The target is the minor curlin subunit, a bacterial protein of curli fibres, and the binder is a nanobody of 117 residues.

Target sequence: MGQVGTDNSARVRQEGSKLLSVISQEGGNNRAKVDQAGNYNFAYIEQTGNANDASISQSAYGNSAAIIQKGSGNKANITQYGTQKTAVVVQKQSHMAIRVTQR

Starting nanobody: DVQLVESGGGVVQPGGSLRLSCVASGYTFSNDFVGWYRQAPGKEREKVAHIFPGDITDYADSAKGRFTISRDESKNTVYLQMNSLRPEDTAAYYCRALVRRAAAFYWGQGTLVTVSS

In silico complex, binder last:
Amino acid sequence: MGQVGTDNSARVRQEGSKLLSVISQEGGNNRAKVDQAGNYNFAYIEQTGNANDASISQSAYGNSAAIIQKGSGNKANITQYGTQKTAVVVQKQSHMAIRVTQR
Amino acid sequence: DVQLVESGGGVVQPGGSLRLSCVASGYTFSNDFVGWYRQAPGKEREKVAHIFPGDITDYADSAKGRFTISRDESKNTVYLQMNSLRPEDTAAYYCRALVRRAAAFYWGQGTLVTVSS
Repeated sequence: MGQVGTDNSARVRQEGSKLLSVISQEGGNNRAKVDQAGNYNFAYIEQTGNANDASISQSAYGNSAAIIQKGSGNKANITQYGTQKTAVVVQKQSHMAIRVTQR
Repeated sequence: DVQLVESGGGVVQPGGSLRLSCVASGYTFSNDFVGWYRQAPGKEREKVAHIFPGDITDYADSAKGRFTISRDESKNTVYLQMNSLRPEDTAAYYCRALVRRAAAFYWGQGTLVTVSS
């Protein structure tokens, strides 16, 4: 995990094997959470700016998720229940919100 | 057994173009996260471009508008097209890919780009 700025927070919880997460935060008051269960899941969060909120939750196996936030006050949540699902969220403005759920 | 091999580097004049290739062996690119990075002498390695599953791309500010990352899975290759090159683009360029079966990132050995008159 790479963090640059003040009051950023990141939490990674992994229960399983072959789980990879990458969190990169630059700016202030960004919050990132990754919850991975199962096997072979990949999570990527990149936050540049302020007060961005990103959450990735993965189960089963083979899932890929990425959240890229540039700006302020953006919120994104990706939840993957199925297998071999792919979700990529890009928010390059401010105060955007999205929730993606894949079964 | 997995290797990433970059090629296409060389010496060019300012304003010139180069196309870098990253070819995988022992692994087939599919639904992959791949990036190009560069390292100038005495500096830390920095992101240049990423390509995500679904062909969504992201670029460092220094590369926007001049560089394009793309891939051709039929050739097991990821490209970096570099246009309008400047002396400050001089660096070793590296490909990095997520190899899903290993749950790990692999780096290539790099290809040198020199931009000078």

The site is a face of the target's strands, with hydrophobic and aromatic residues (Leu20, Val22, Phe42, Tyr44, Ala66, Ile68, Val88), polar Ser64, and charged Glu46 and Lys70. Nearby loops add Lys18, Tyr40, Gly62 and Lys92. Numbering runs sequentially along each chain rather than following an antibody scheme. Every structure here, and every gain, loss or tie, is computed rather than measured. Mutations are always in the binder, and each trial is compared with the current lead, the best design so far.

Q: In CDR3, Leu98 rests on the target's Phe42, and Phe105 on its Leu20, Val22 and Phe42. Do Leu98→Tyr and Phe105→Leu together reduce predicted affinity?

A: No, they raise it greatly, and this becomes the current lead. Tyr98 spans Leu20 and Phe42, Leu105 keeps only Leu20, and the binder's Asp58 leaves the target's Ile68. An aromatic ring may cover this hydrophobic patch better from position 98, but this trial cannot divide the credit.

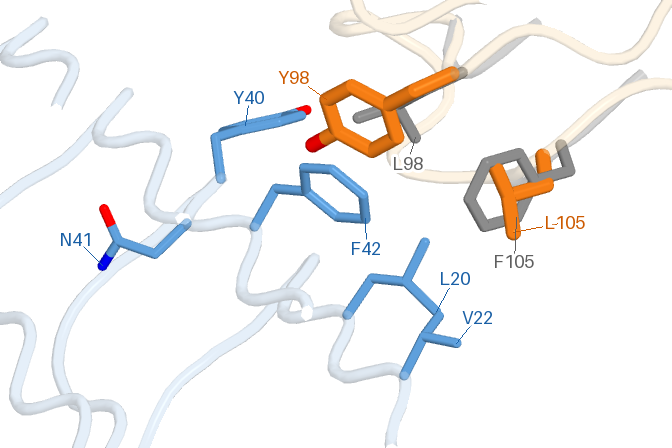
Leu98→Tyr and Phe105→Leu near Leu20, Val22 and Phe42, with old side chains gray, new ones orange and target residues blue. Each close-up shows one of several predicted models, with close polar atoms joined by dashes; a bond that most other predictions lack is treated as absent in the text.

Q: Asp58 in CDR2 forms a salt bridge with the target's Lys70 but lies near its like-charged Glu46. What is the expected outcome of Asp58→Lys?

A: Binding is likely impaired. Lys58 pairs with Glu46 and touches Ile68, and the binder's Asp61 takes up Lys70, but the backbone hydrogen bond from its Tyr59 to Lys70 disappears. The original pairing with Lys70 seems worth more than these replacements.

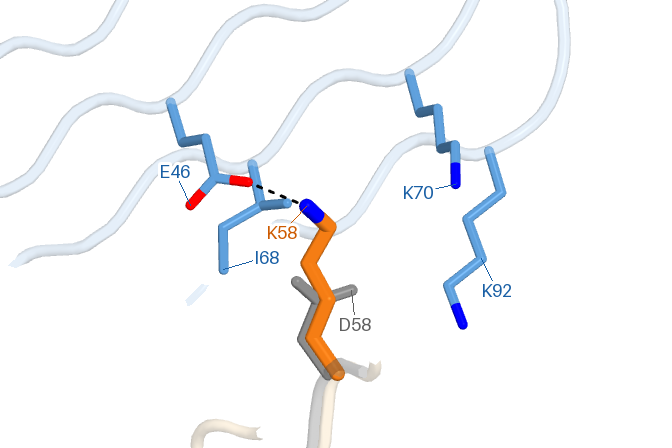
Asp58→Lys with the target's Glu46, Ile68, Lys70 and Lys92.

Q: Tyr59 in CDR2 hydrogen-bonds through its backbone to the target's Lys70. True or false: the Tyr59→His variant and the current lead are predicted to bind about equally?

A: True, and the lead stays. His59 keeps the bond, which needs no particular side chain.

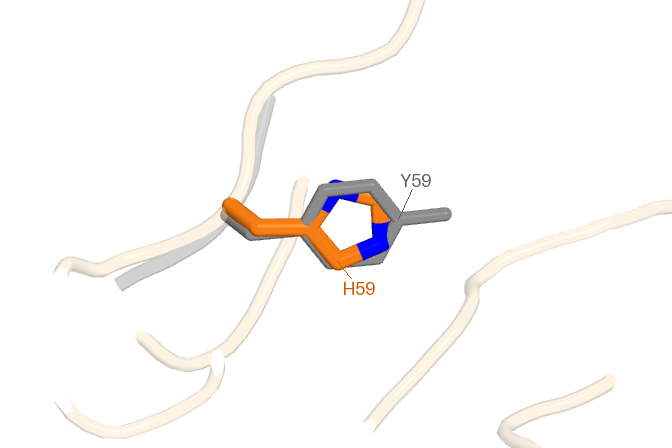
Tyr59→His, with no target residue close enough to draw.

Q: Ile56 in CDR2 lies against the target's Val88, and Arg100 in CDR3 hydrogen-bonds to its Ser64. Is Ile56→Leu with Arg100→Tyr a predicted improvement or regression?

A: A large regression. Leu56 still meets Val88, while Tyr100 gives up Ser64 to lie on Gly62 and bond to its backbone. The binder's Phe33 shifts from Tyr44 toward Ser64 and Ala66. A rigid ring may fit poorly at 100, though either mutation could be responsible.

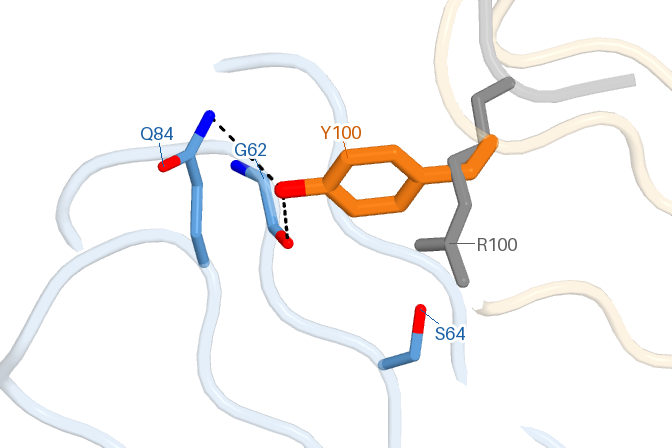
Arg100→Tyr with the target's Gly62, Ser64 and Gln84.

Q: Phe52 in CDR2 covers the target's Tyr44, Ala66, Ile68 and Val88, while Arg100 still bonds to its Ser64. Which way do Phe52→Leu and Arg100→Gln shift predicted affinity?

A: Upward, and both are carried forward. Leu52 only brushes Ile68 and Val88, but the binder's Pro53 now reaches Val88 and its Asp58 regains Ile68. Gln100 sits against Gly62 and hydrogen-bonds to its backbone. Smaller side chains may let the loops settle closer, although neither mutation is tested alone.

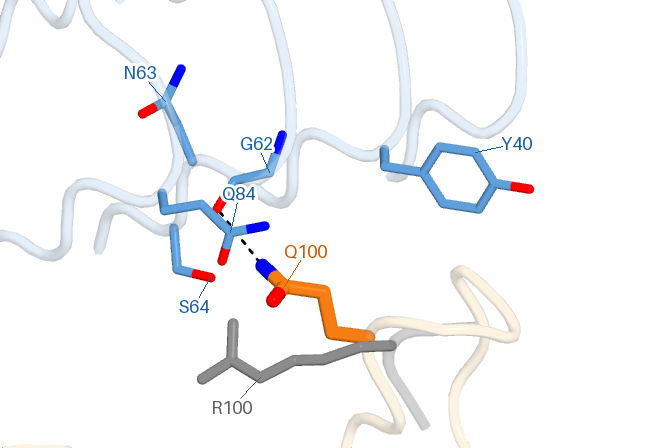
Arg100→Gln with the target's Tyr40, Gly62 and Ser64.

Q: Asp32 in CDR1 has no lasting contact with the target. What consequence is Asp32→Ser expected to have?

A: Predicted binding becomes stronger, and Ser32 joins the lead. It makes no lasting contact either, and the binder's Ala103 loses touch with the target's Tyr40. The contacts do not explain the gain.

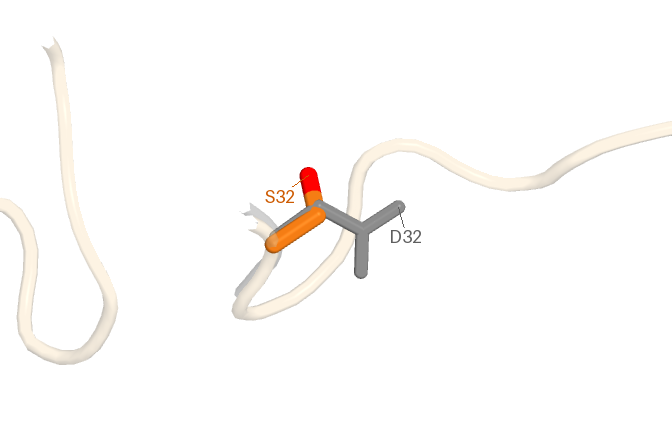
Asp32→Ser, with no target residue near enough to show.

Q: The binder's Tyr98 lies across the target's Leu20 and Phe42. Does Tyr98→Trp reduce predicted affinity?

A: Yes, sharply. Trp98 touches the same residues, but the binder's Gln100 trades its bond to Gly62 for bonds to Ser64 and the Tyr40 backbone. The larger ring may be disturbing the CDR3 loop.

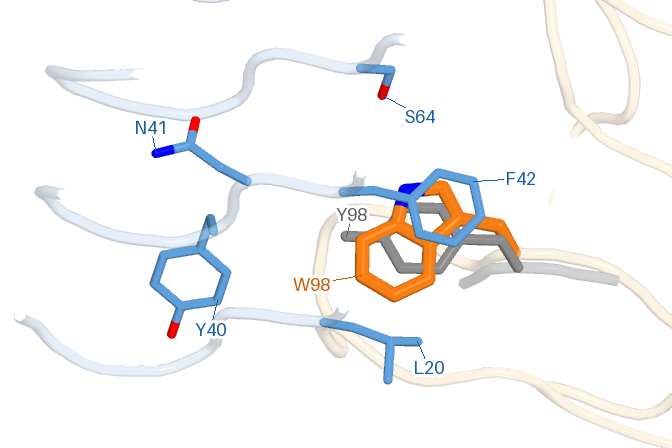
Tyr98→Trp with the target's Leu20, Tyr40, Phe42 and Ser64.

Q: With Tyr98 still on Leu20 and Phe42, what is the expected outcome of Tyr98→Lys?

A: Binding is likely much impaired. The model cannot place this variant reliably, so its contacts are unknown. A charged, flexible chain is plausibly a poor cover for a hydrophobic patch.

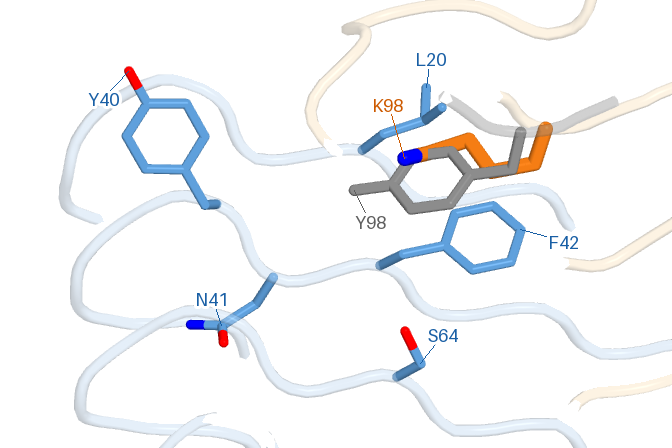
Tyr98→Lys with the target's Leu20, Tyr40 and Phe42.

Q: The binder's Tyr59 holds the target's Lys70 by a backbone bond. True or false: Tyr59→Met leaves predicted binding about equal?

A: True, so Tyr59 is retained. Met59 makes the same bond, again suggesting that this side chain matters little.

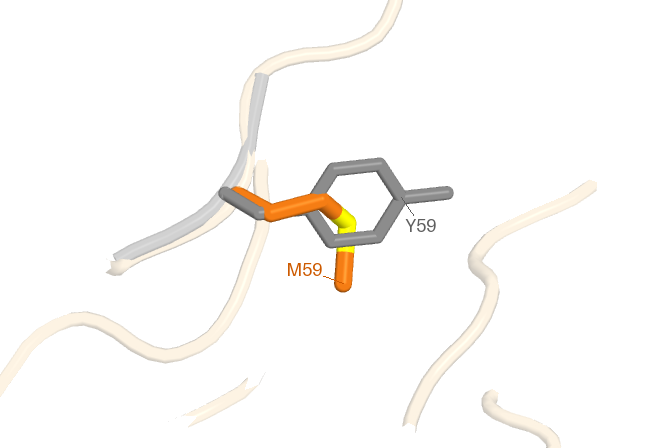
Tyr59→Met, with no target residue within drawing range.

Q: Tyr98 contacts the target's Leu20 and Phe42, and Gln100 bonds to its Gly62 backbone. Is Tyr98→Met with Gln100→Trp a predicted improvement or regression?

A: A severe regression. Met98 leaves Leu20 for Phe42 and Tyr44, while Trp100 lies on Tyr40 and Gly62 without the hydrogen bond. The binder's Phe33 also moves from Ser64 and Ala66 to Tyr44. Either the uncovered Leu20 or the bulk at 100 could be costly.

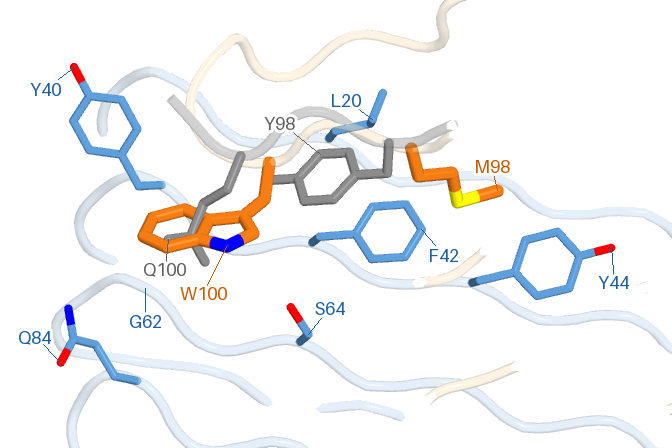
Tyr98→Met and Gln100→Trp with the target's Leu20, Tyr40, Phe42, Tyr44 and Gly62.

Q: Phe33 in CDR1 sits on the target's Phe42, Ser64 and Ala66. In which direction is Phe33→Ile predicted to move affinity?

A: Downward. Ile33 keeps Phe42 and picks up Tyr44, but loses Ser64 and Ala66. The binder's His50 gains a hydrogen bond to Tyr44, while its Lys64 approaches the like-charged Lys70. A flat ring probably fills the space over the small target residues better than a branched chain.

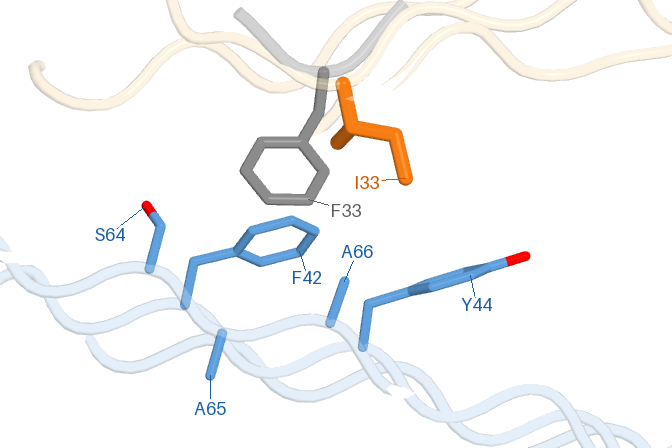
Phe33→Ile with the target's Phe42, Tyr44, Ser64 and Ala66.

Q: The binder's Gln100 hydrogen-bonds to the backbone of the target's Gly62. What does Gln100→Tyr do to predicted binding?

A: It weakens it. Tyr100 loses the bond and only grazes Tyr40 and Ser64. Tyrosine did make that bond in the earlier Ile56→Leu pairing, which also fared poorly, so a slim, flexible shape may matter as well as the bond.

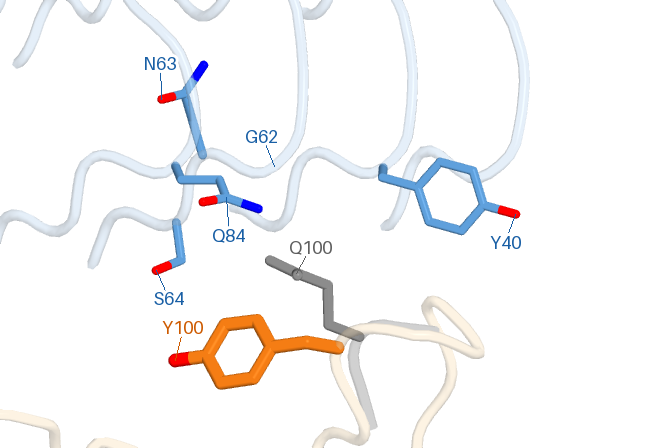
Gln100→Tyr with the target's Tyr40, Gly62 and Ser64.

Q: Tyr98→Leu returns the starting residue to the position that covers the target's Leu20 and Phe42. Does it reduce predicted affinity?

A: Yes, greatly. Leu98 reaches Phe42 but not Leu20, and the binder's Leu52 slips off Val88. New bonds from Gln100 to Ser64 and the Tyr40 backbone do not compensate. This isolates Tyr98 as important in the current lead, perhaps partly for its reach.

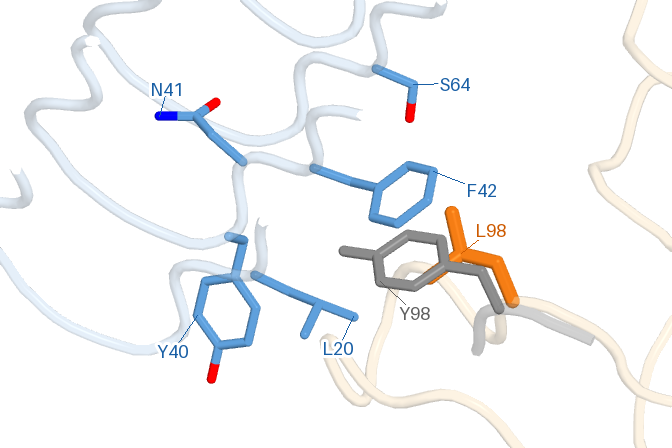
Tyr98→Leu with the target's Leu20, Tyr40 and Phe42.

Q: His50 in CDR2 presses against the target's Tyr44. What is the expected outcome of His50→Val?

A: Binding is likely improved, and Val50 enters the lead. It makes only glancing contact with Tyr44 and Ile68, and the binder's Phe33 loses Ala66. Added contact cannot explain this, but a small nonpolar residue may relieve crowding or avoid burying a polar ring.

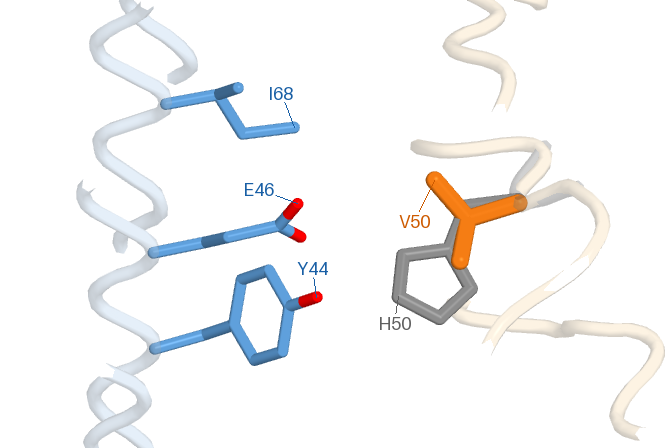
His50→Val with the target's Tyr44, Glu46 and Ile68.

Q: Tyr98→Phe removes just the hydroxyl from the ring on the target's Leu20 and Phe42. True or false: the variant is predicted to bind about as well as the current lead?

A: False; it is expected to bind far worse. Phe98 keeps both contacts, although the binder's Leu52 leaves Val88 and its Lys64 nears the target's Lys70. The hydroxyl appears to matter, yet it shows no hydrogen bond to the target, so the reason remains unclear.

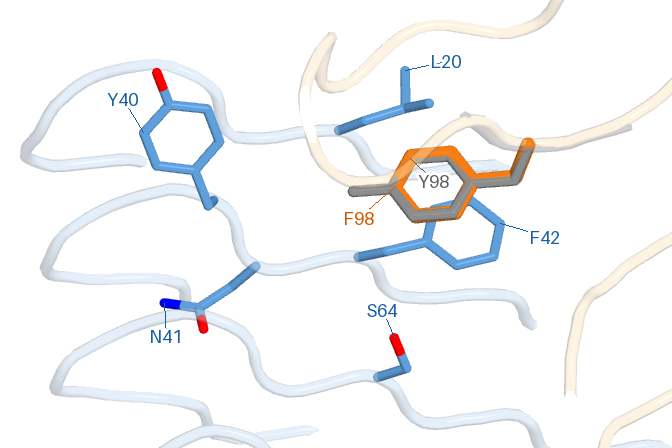
Tyr98→Phe with the target's Leu20, Tyr40 and Phe42.

Q: Arg101 in CDR3 just skims the target's Tyr40. Is Arg101→Ser a predicted improvement or regression?

A: Neither; it performs on par, and Arg101 stays. Ser101 skims Tyr40 too, suggesting that this peripheral position needs neither length nor charge.

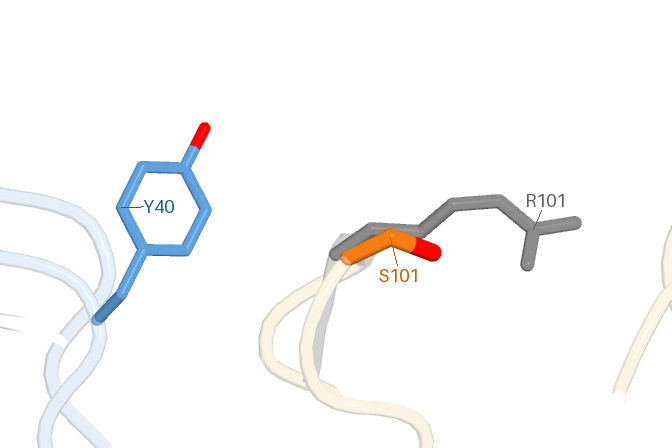
Arg101→Ser with the target's Tyr40.

Q: Val50 lightly touches the target's Tyr44 and Ile68, and Tyr59 has its backbone bond to Lys70. Which way do Val50→Trp and Tyr59→Glu shift predicted affinity?

A: Downward, even though Trp50 both rests on Tyr44 and hydrogen-bonds to it, and Glu59 preserves the backbone bond. Since position 59 tolerates histidine and methionine, bulk at 50 is the likelier cause, but the new negative charge cannot be excluded.

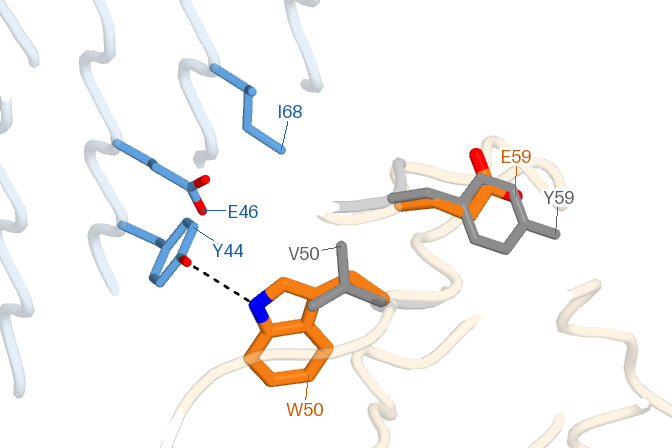
Val50→Trp and Tyr59→Glu with the target's Tyr44, Glu46 and Ile68.

Q: The binder's Asp58 now forms salt bridges with the target's Lys70 and Lys92, touches Ile68 and remains near Glu46. What consequence is Asp58→Val expected to have?

A: Predicted binding becomes weaker. Val58 keeps Ile68 and escapes the repulsion from Glu46, but forfeits the salt bridges, while the binder's Leu52 moves from Val88 to Ile68. Together with the lysine result, this suggests that negative charge is valuable here.

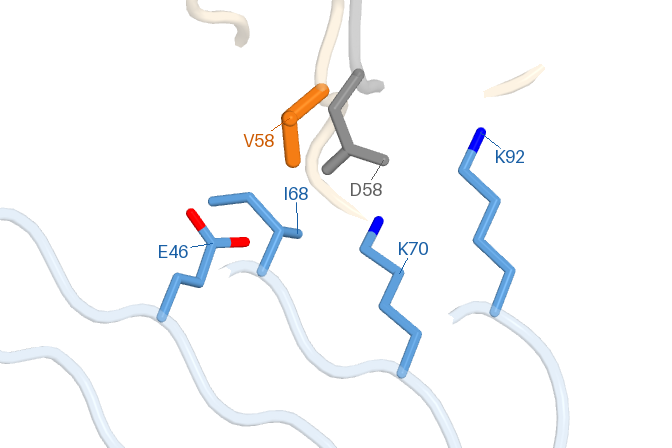
Asp58→Val with the target's Glu46, Ile68, Lys70 and Lys92.

The best design overall carries Asp32→Ser, His50→Val, Phe52→Leu, Leu98→Tyr, Arg100→Gln and Phe105→Leu. It is predicted to bind far better than the starting nanobody, and its interface is modelled with confidence.

Final nanobody: DVQLVESGGGVVQPGGSLRLSCVASGYTFSNSFVGWYRQAPGKEREKVAVILPGDITDYADSAKGRFTISRDESKNTVYLQMNSLRPEDTAAYYCRAYVQRAAALYWGQGTLVTVSS

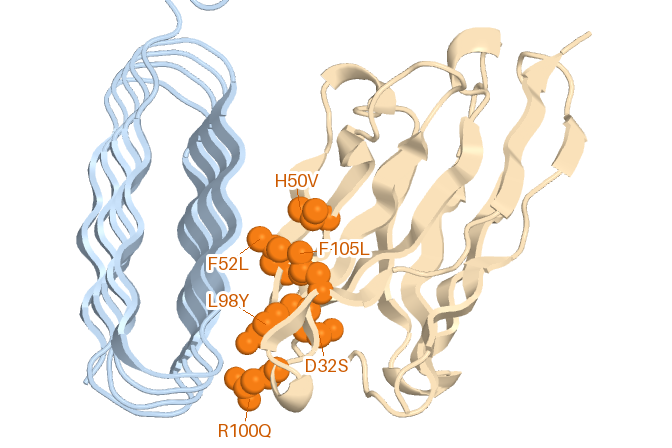
The whole final complex, with the target pale blue, the binder pale orange and side chains that differ from the start as orange spheres.

The predictions most clearly favor tyrosine at binder position 98, over the target's Leu20 and Phe42; even phenylalanine is a poor substitute. They also favor phenylalanine at 33 against Phe42 and Ser64, aspartate at 58 facing Lys70 and Lys92, and slim, polar glutamine at 100 beside the Gly62 backbone. Small, uncharged residues do well at 50 (valine) and 32 (serine).

In the final model, the binder's Leu52, Pro53 and Ile56 gather around the target's Val88, Leu105 helps cover Leu20, and framework Lys47 pairs with Glu46, though none of these is tested alone. Positions 59 and 101 tolerate the single mutations tried. The predictions argue against replacing Tyr98 or Phe33, removing or reversing the charge at 58, and placing large rings at 100 or, less certainly, at 50, even where they add contact with the target.